# Mutating an antibody Fv against mycothiol acetyltransferase

The target was mycothiol acetyltransferase from Alphaproteobacteria, possibly a single domain of it: MSAALHLARPEDIERLLGLVAAFHKEEGLESTDEARYAALIPLLEGIPHGCIYLIGPARAPLGYVIVTFGWSVEFGGMDGFVDEIYIRPAVRGRGIATEVLIQLPKALATAGLTALHLEVERENETAQRLYTRTGFRPRERYMLMSKTL

Starting Fv, with the heavy chain (HC) and light chain (LC) each numbered sequentially: VH: DVQLQESGPSLVKPSQTLSLTCSVTGDSIRLGQWSWIRKFPGNRLEYMGYVNPFGGAEYNPSLKSRISITRDTSKNQYYLDLNSVTTEDTATYYCANLIGSYWGQGTLVTVSA VL: DIVLTQSPATLSVTPGNSVSLSCRASQSVKFLLHWYQQKSHESPRLLIKYASTLMSGIPSRFRGRGRGTRFRLSINSVETEDFGMYFCQQLGSSPWTFGGGTKLEIK

A model of the two together, with the target as the first chain:
């Protein structure tokens, strides 16, 4: 099964809202329709803080990936962070995520990104093997810490 | 403040290529999506297309064989090339961001023998 | 291509009165419709995005509504600075198309 990536456009907003709502429900994240719309539409409008790809057929996407952009002195320039990645449950286990994790870094490198980061739960050994197999390496000395502002 | 400014010739002969530059100040174009729109005599607006940060462009199908939108991030500029122009391409040409929240001043291009 | 039909083509109004401008799409664009104003010798100015979201800096006398194929822009108590051309634009399907415009002029 081919996992083509399509840069999402404003006309994709309703399809995207459905997929993001499904992902947030699956992850136990409490988000409202208004909050999801407010977060997604600027990215579809082309603000420089990130981008959204649809996975698979553009008119019937199998999932999505959201990448946020930053700047890393350590990596020598612009980098990205996989903020969300979601594949519909019915099509999991078919190599789609592997294809995305191979194609996405190539597309981002074209825009000049020097590195791509993600986080994965320590207990999710299946996802960790997938990320390792596609070229991600753990940064064992570090952990993510957050403060709400 | 993001500002856009069109530049290029005001007069182009039929069959030539119309080439315009949009210079952007106040922010980098590298990660944005940038468009060209034209207004014909008689107040008809046409969305011509746009360029994305990943090497792609989307064009109005009516122009697809004649149009090219490109960018040079080192100059913070993006460009319109419209090949094989006719008098029907006479219009005011605007550069704008993807959804039209920022616009240039517009430049009138007349196609005349 | 989705065709946007704006009516009326010209609307004459005395300042202080209220008006409503119409935009009709040939097929559903859901809520993906923008409204622009263009005054003489100026670039288009985005007033309302996605049918009803007022852009920052636009007076509250402007209001957009509609969904699907029928949309309206209302101007409550028209001011002299409001005269000019008004265009709708759809983003529901590529290519993104504009309406033919409504000229708002002083009566």
């Amino acid at each position: 099964m081919s996992a083509a990536l399509h840069l999402a456009r404003p006309e994709d907003i309703e399809r995207l809202l459905g997929l993001v709502a499904a992902f947030h429900k699956e992850e136990g994240l409490e988000s409202t329709d208004e909050a999801r719309y407010a977060a997604l539409i600027p990215l579809l409008e082309g603000i420089p803080h990130g981008c959204i790809y649809l996975i698979g057929p553009a008119r019937a996407p199998l999932g999505y990936v959201i990448v946020t952009f930053g700047w890393s002195v350590e990596f020598g320039g612009m980098d990205g962070f996989v903020d969300e990645i979601y594949i519909r449950p019915a099509v999991r286990g078919r190599g789609i995520a592997t294809e995305v994790l191979i194609q996405l870094p190539k597309a981002l490198a074209t825009a000049g990104l020097t590195a791509l980061h993600l986080e994965v739960e320590r207990e999710n050994e299946t996802a960790q093997r997938l990320y390792t197999r596609t070229g991600f390496r753990p940064r064992e000395r570090y952990m993510l810490m957050s403060k709400t502002l | 403040d993001v500002q856009l400014q069109e530049s290029g010739p005001s007069l182009v002969k039929p069959s030539q290529t119309l080439s315009l530059t949009c210079s952007v100040t106040g922010d980098s174009i590298r990660l944005g999506q940038w468009s060209w729109i034209r207004k014909f005599p008689g107040n008809r607006l046409e969305y011509m297309g746009y360029v994305n940060p990943f090497g792609g462009a989307e064009y109005n199908p009516s122009l697809k064989s004649r149009i090219s939108i490109t960018r040079d991030t080192s100059k913070n500029q993006y460009y319109l090339d419209l090949n094989s122009v006719t008098t029907e391409d006479t219009a005011t040409y605007y550069c704008a961001n993807l959804i039209g929240s920022y616009w240039g001043q517009g430049t009138l291009v007349t196609v005349s023998a | 291509d989705i065709v946007l039909t704006q009516s009326p083509a010209t609307l004459s109004v005395t300042p202080g009165n209220s008006v409503s401008l119409s935009c009709r799409a040939s097929q559903s664009v859901k809520f993906l419709l923008h409204w622009y104003q263009q005054k003489s010798h100026e670039s288009p100015r985005l007033l309302i995005k996605y049918a009803s979201t007022l852009m920052s800096g636009i007076p509250s006398r402007f209001r957009g509504r509609g969904r699907g194929t029928r949309f309206r822009l209302s101007i409550n108590s028209v001011e002299t600075e409001d005269f000019g051309m008004y265009f709708c634009q759809q983003l529901g399907s590529s290519p993104w198309t504009f309406g033919g415009g409504t000229k708002l002029e002083i009566k």

All structures described here, and all gains and losses in binding, were computed rather than measured.

## Candidate 1: HC G56N and HC I99V

HC G56, in CDR-H2, had no steady contact with the target, while HC I99, in CDR-H3, lay against the target's helical E45. Against the starting design, which served as the first reference, the pair was predicted to lose on binding.

The candidate could not be placed reliably on the target. Valine is one carbon shorter than isoleucine and may have fallen short of E45, or the loop may have needed glycine's flexibility. The two effects could not be separated, and neither mutation was kept.

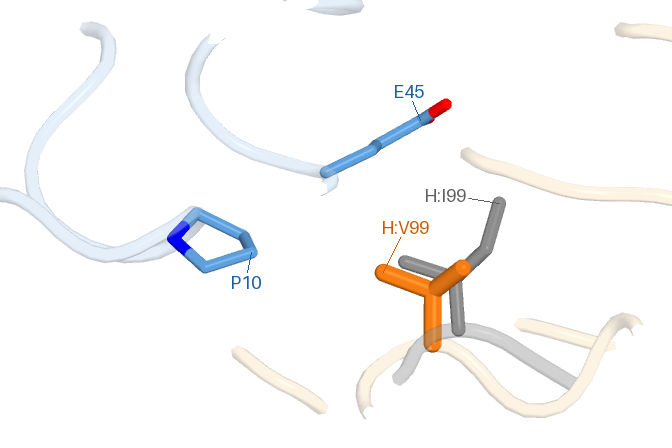
HC I99V beside target P10 and E45, with the old side chain in gray, the new one in orange and the target's residues in blue. Only one of the repeated predictions is pictured each time, with dashes for its possible hydrogen bonds; the text follows the consensus of the predictions, so the two can differ.

## Candidate 2: HC Y50L

HC Y50, in CDR-H2, only grazed R9 in a target loop. With leucine in its place, predicted binding was poorer.

No dependable binding geometry emerged. So faint a contact hardly explained the loss, though the aromatic ring may have supported neighboring binder loops in a way that leucine could not. The reference stood.

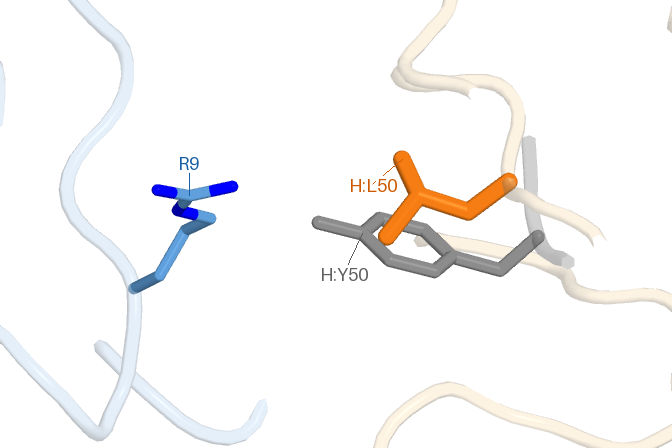
HC Y50L near target R9.

## Candidate 3: HC G32R

HC G32, in CDR-H1, sat just within reach of target G46. In the computed comparison with the reference, the advantage went to the arginine variant.

HC R32 brushed both G46 and P48 of the same target loop. A long side chain may have covered surface that glycine left open, but these light contacts gave little explanation for the gain. This candidate became the reference.

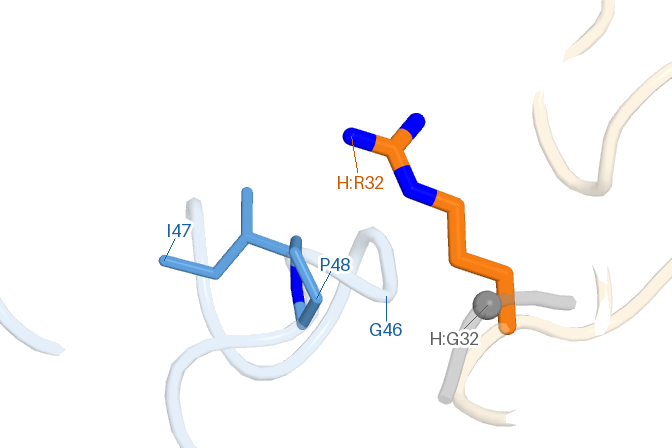
HC G32R alongside target G46, I47 and P48.

## Candidate 4: LC L91Y

LC L91, in CDR-L3, rested on P10 in a target helix. The predicted change in binding on mutation to tyrosine was a decrease.

LC Y91 still met P10 and found no additional partner. The contacts did not account for the result, although the larger ring may have been awkward to accommodate among the binder residues surrounding this proline. Leucine was retained.

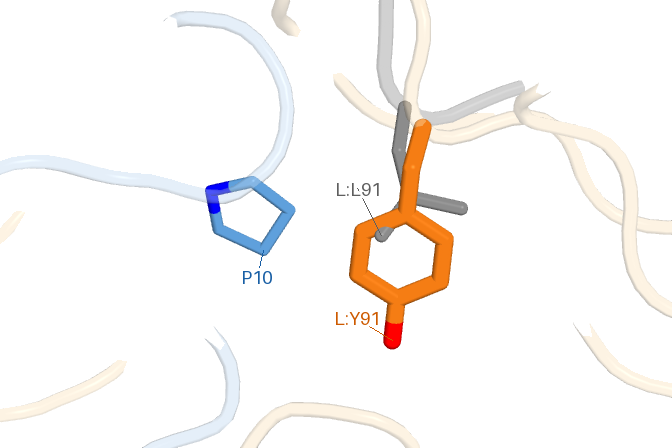
LC L91Y at target P10.

## Candidate 5: HC P53F and HC F54L

In CDR-H2, HC P53 touched target L7. Its neighbor HC F54 occupied a broad, largely hydrophobic patch formed by the target's strand residues L7, C51, Y53 and F69 and helix residues L108 and A111. Against the reference, the double mutant was expected to bind less well.

HC F53 reached L7, C51 and F69, but HC L54 held only Y53, leaving L108 and A111 without either residue. LC L32 also lost target I13. Moving the ring one position along apparently recovered only part of the patch, and removing proline may have loosened the loop. Both mutations were dropped.

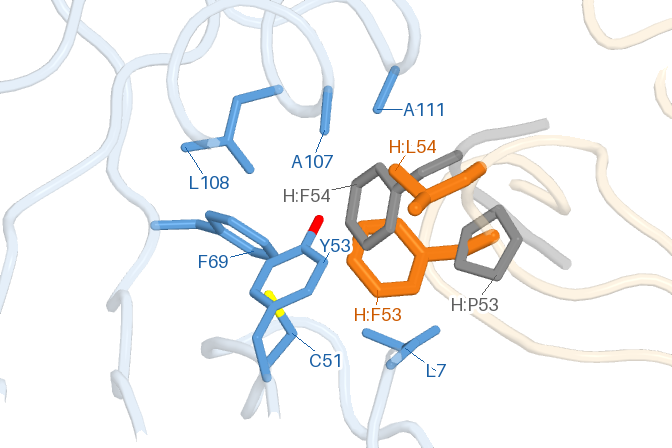
HC P53F and HC F54L among target L7, C51, Y53, F69, L108 and A111.

## Candidate 6: HC L31V

HC L31, in CDR-H1, nestled among the target's P48, F69 and M78. With valine there, binding was predicted to be far poorer.

The model gave no trustworthy arrangement of the complex. Valine is also hydrophobic, but it is shorter and branches next to the backbone, so it probably could not fill the same nonpolar site. The reference was unchanged.

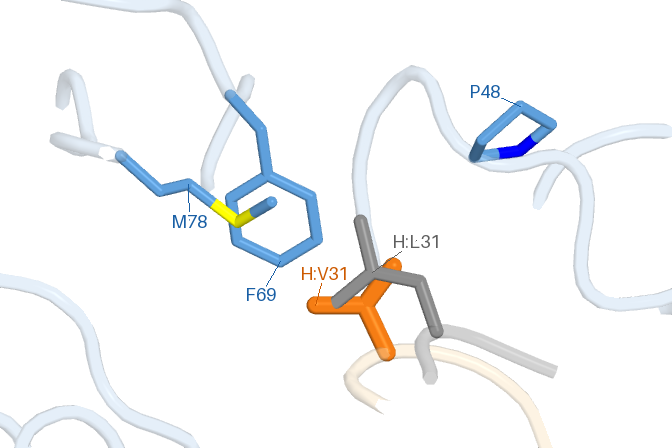
HC L31V with target P48, F69 and M78.

## Candidate 7: LC K30Y and LC W96F

LC K30, in CDR-L1, lay along target E14 and formed a salt bridge with it. LC W96, in CDR-L3, covered P10 and hydrogen-bonded to E11 on the same target helix. The computed comparison favored the reference by a wide margin.

This candidate's position on the target was also uncertain. Tyrosine lacks lysine's positive charge, and phenylalanine lacks tryptophan's hydrogen-bonding NH, so each mutation removed a partner for a target glutamate. Either or both could have caused the loss, and neither was carried forward.

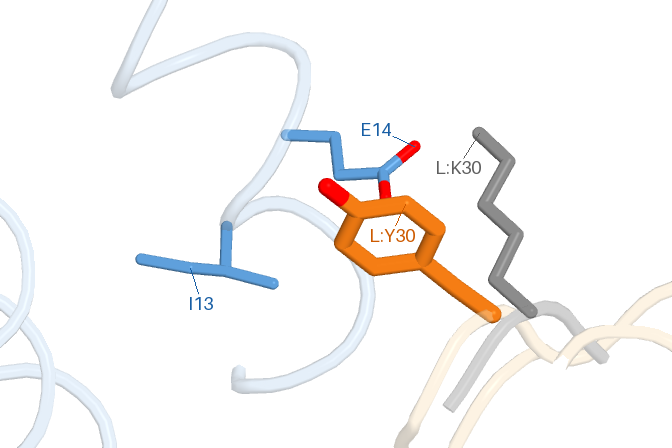
LC K30Y near target I13 and E14, with the variant laid onto the earlier design's pose.

## Candidate 8: HC Q33R and HC Y50W

HC Q33, in CDR-H1, made only glancing contact with target L7 and G46, as HC Y50 did with R9. The two mutations together produced an increase in predicted binding.

HC R33 settled against L7 and G46 and donated hydrogen bonds to the target backbone at A8 and L43. HC W50 made firm contact with R9, while LC L32 let go of target I13. Arginine's long reach and multiple donors suit exposed backbone carbonyls, and a broad indole suits the flank of an arginine. Neither mutation could be credited alone, and both entered the reference.

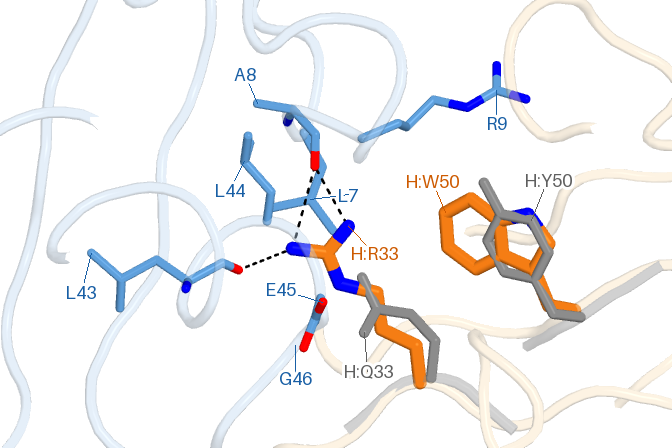
HC Q33R and HC Y50W with target L7, A8, R9, L43 and G46.

## Candidate 9: HC L31G

HC L31 still occupied the site between target P48, F69 and M78. Against the reference, glycine was predicted to lose heavily on binding.

HC G31 merely skimmed the target loop from G46 to P48. HC R30 lost a hydrogen bond to the backbone of target A111, HC F54 left target L7, and HC R33 exchanged its backbone bond at target L43 for one at L44. Removing the side chain probably both emptied the site and unsettled the nearby loops. Leucine stayed.

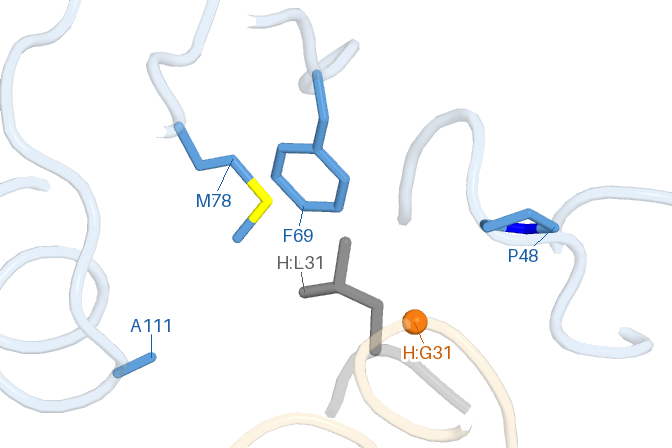
HC L31G with target P48, F69, M78 and A111.

## Candidate 10: HC L98Y

HC L98, in CDR-H3, lay between target P10 and E45. With tyrosine substituted, modelled binding was better.

HC Y98 kept the same partners. HC R33 shifted its backbone hydrogen bond from target L43 to L44, and HC R30 lost its bond to target A111. Those shifts had also accompanied HC L31G, so they were a poor explanation for the gain. The flat ring may simply have fitted the proline better, though the contacts did not establish this. The candidate became the reference.

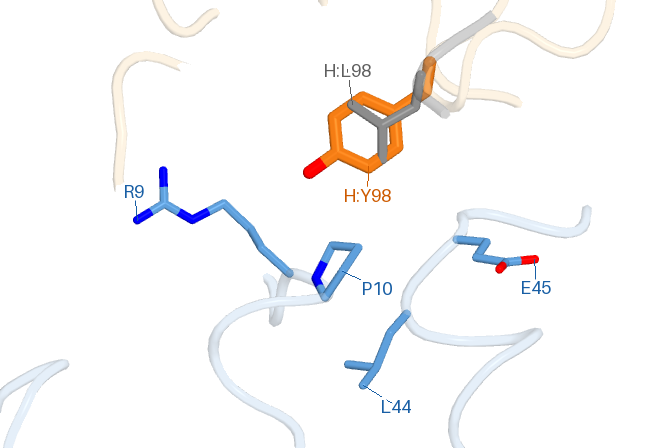
HC L98Y among target R9, P10, L44 and E45.

## Candidate 11: HC L31N

Asparagine replaced HC L31, the partner of target P48, F69 and M78. On predicted binding, the reference held a large advantage.

HC N31 kept P48 and M78 but missed F69, and HC W50 lost target R9. Asparagine resembles leucine in outline, but its amide is costly to bury without hydrogen-bond partners. The site appeared to require nonpolar character as well as reach, and the mutation was discarded.

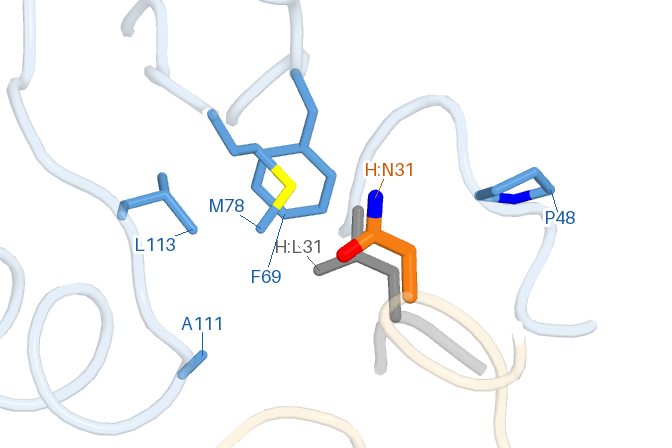
HC L31N near target P48, F69 and M78.

## Candidate 12: HC R33K and HC E58D

HC R33 lay on target L7 and G46 and hydrogen-bonded to the backbone of A8 and L44. HC E58, in CDR-H2, ran alongside target R9 and formed a salt bridge with it. The computed effect of the pair was a large decrease in binding.

HC K33 retained L7 and G46 but made neither backbone bond. HC D58 preserved the salt bridge without the close packing. HC W50 also lost target R9, and HC Y98 lost target E45. Both charges had been conserved, which suggested that side-chain length and donor geometry mattered, although the loss could not be assigned to one mutation. Neither was kept.

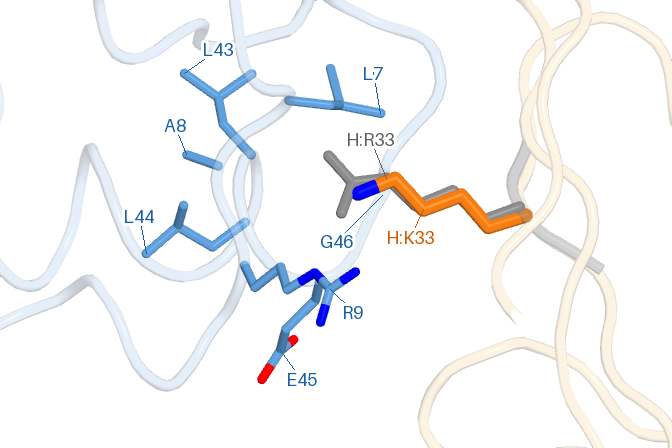
HC R33K with target L7, A8, G46 and L44.

## Candidate 13: LC L32T

LC L32, in CDR-L1, leaned on target E11. Against the reference, threonine was predicted to bind more weakly.

LC T32 lost E11 and only brushed target P10, while LC Y50 gained contact with that proline. The shorter, more polar side chain probably covered this part of the helix less well. The reference remained in place.

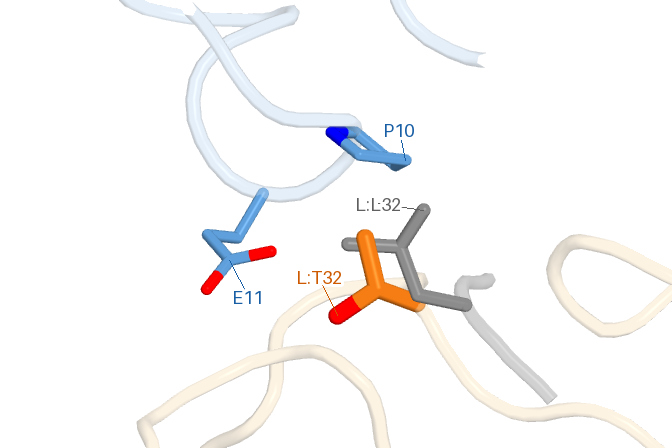
LC L32T beside target P10 and E11.

## Candidate 14: HC L31Y

Tyrosine took the place of HC L31 in the site lined by target P48, F69 and M78. With this mutation, binding was expected to be poorer.

HC Y31 touched P48 and M78 but not F69. The predicted loss was milder than with valine, glycine or asparagine, perhaps because the ring still supplied a broad nonpolar surface. Leucine's particular length and branching seemed to fit best, and it was retained.

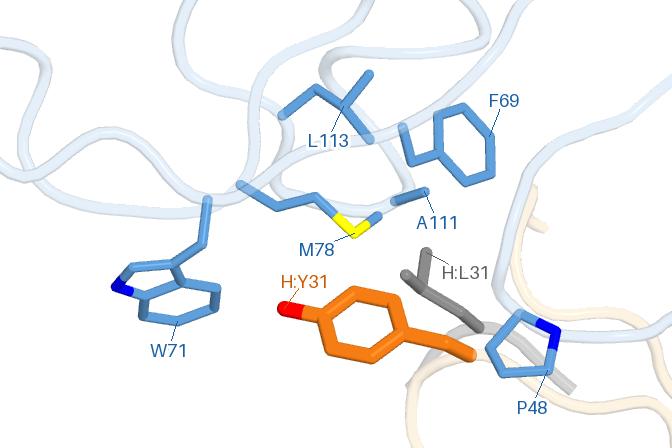
HC L31Y near target P48, F69, W71 and M78.

## Candidate 15: HC N52A and LC Y50W

HC N52, in CDR-H2, rested against target L7. LC Y50, in CDR-L2, contacted the target's helical I41 and E45 and hydrogen-bonded to E45. In the computed comparison, the variant had the advantage over the reference.

HC A52 barely reached L7. LC W50 kept the tyrosine's contacts, including the hydrogen bond, and extended to target P10. HC R30 regained its bond to the backbone of target A111, HC F54 traded target L7 and C51 for L113, and HC Y98 lost target E45. The indole may have helped by spanning two helices while still offering a donor, and alanine may have let CDR-H2 resettle. Their contributions were not isolated, and both joined the reference.

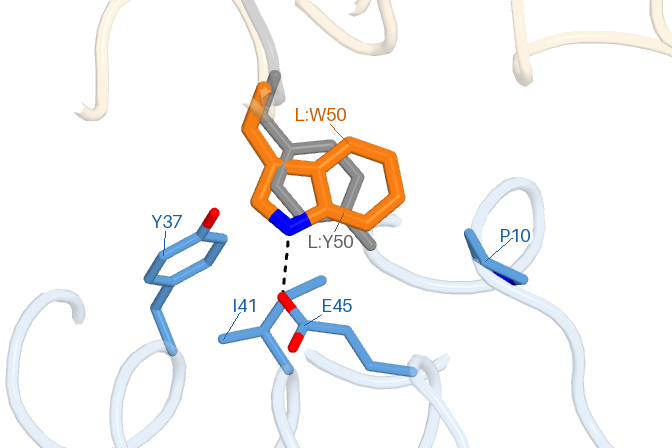
LC Y50W with target P10, Y37, I41 and E45.

## Candidate 16: HC R33F and LC G92A

HC R33 contacted target L7 and G46 and bonded to the backbone of A8 and L44. LC G92, in CDR-L3, lightly touched target E11. Predicted binding fell sharply with these mutations.

HC F33 still covered L7 and G46 but could not donate side-chain hydrogen bonds, and LC A92 remained marginal at E11. HC F54 moved from target L113 back to L7 and C51, and HC W50 lost target L7. As with lysine, the missing backbone bonds were a plausible cause, but an effect of LC G92A could not be excluded. Both mutations were dropped.

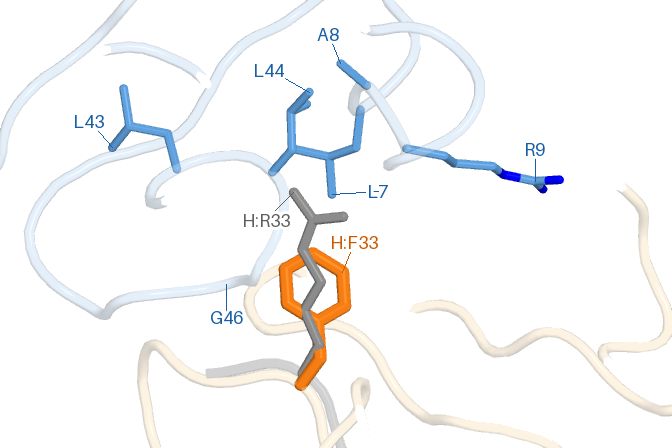
HC R33F with target L7, A8, L44 and G46.

## Candidate 17: LC L32F

In the current reference, LC L32 contacted target P10 and E11. Phenylalanine was predicted to lose on binding.

LC F32 kept both partners and added I13, but LC F31 lost target I13, LC W96 lost target P10, and HC W50 lost target R9. The ring appeared to gain contact at the expense of other binder residues. Together with the threonine result, this suggested a space best filled by a medium-sized nonpolar side chain. Leucine was kept.

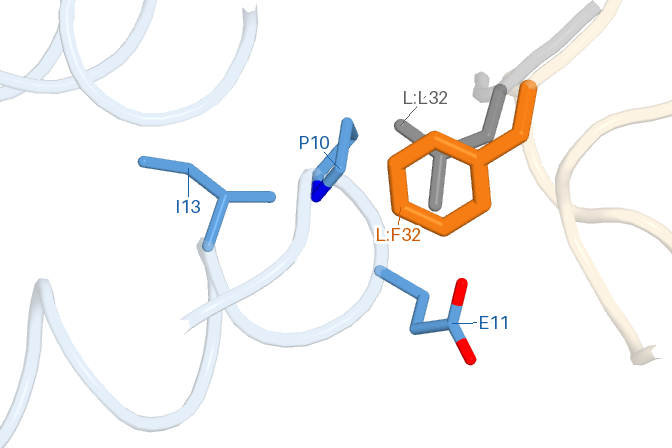
LC L32F against target P10, E11 and I13.

## The final design and what the target favors

Candidate 15 was the best design overall, carrying HC G32R, HC Q33R, HC Y50W, HC N52A, HC L98Y and LC Y50W. It was predicted to bind far better than the starting Fv, and its interface was modelled with confidence.

Final sequences: VH: DVQLQESGPSLVKPSQTLSLTCSVTGDSIRLRRWSWIRKFPGNRLEYMGWVAPFGGAEYNPSLKSRISITRDTSKNQYYLDLNSVTTEDTATYYCANYIGSYWGQGTLVTVSA VL: DIVLTQSPATLSVTPGNSVSLSCRASQSVKFLLHWYQQKSHESPRLLIKWASTLMSGIPSRFRGRGRGTRFRLSINSVETEDFGMYFCQQLGSSPWTFGGGTKLEIK

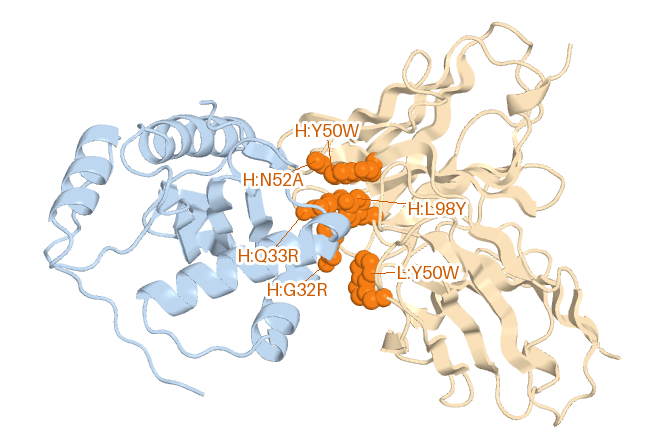
The whole final complex, with the target in pale blue, the binder in pale orange and the side chains that differ from the start as orange spheres.

The predictions favored well-fitted hydrophobic side chains on the target's nonpolar surface. HC L31 filled the site at P48, F69 and M78, and every replacement tried there was predicted to be worse. HC F54 covered the adjoining F69, L108, A111 and L113. Around target P10, the preferred set was aromatic HC Y98, LC W50 and LC W96, with leucine retained at LC 32 and LC 91. LC F31 lay on target I13 and Y37, and HC I99 on E45.

For polar contacts, the predictions favored long side chains with suitably placed donors or charges. HC R33 reached the target backbone at A8 and L44, HC R30 reached it at A111, and HC R32 covered P48. Target R9 was held by HC W50, HC E58 and LC S94. Target E14 paired with LC K30 and LC R67, and E45 with LC K49 and the donor of LC W50. Support for many of these came from paired mutations or from modelled contacts alone.

The predictions argued against a short, polar or bulky residue at HC 31, leucine at HC 50, threonine at LC 32, and the aromatic replacements tried at LC 32 and LC 91. They also disfavored the combinations that removed HC F54, the backbone bonds of HC R33, or partners of the target's glutamates, and preserving charge alone did not preserve predicted binding.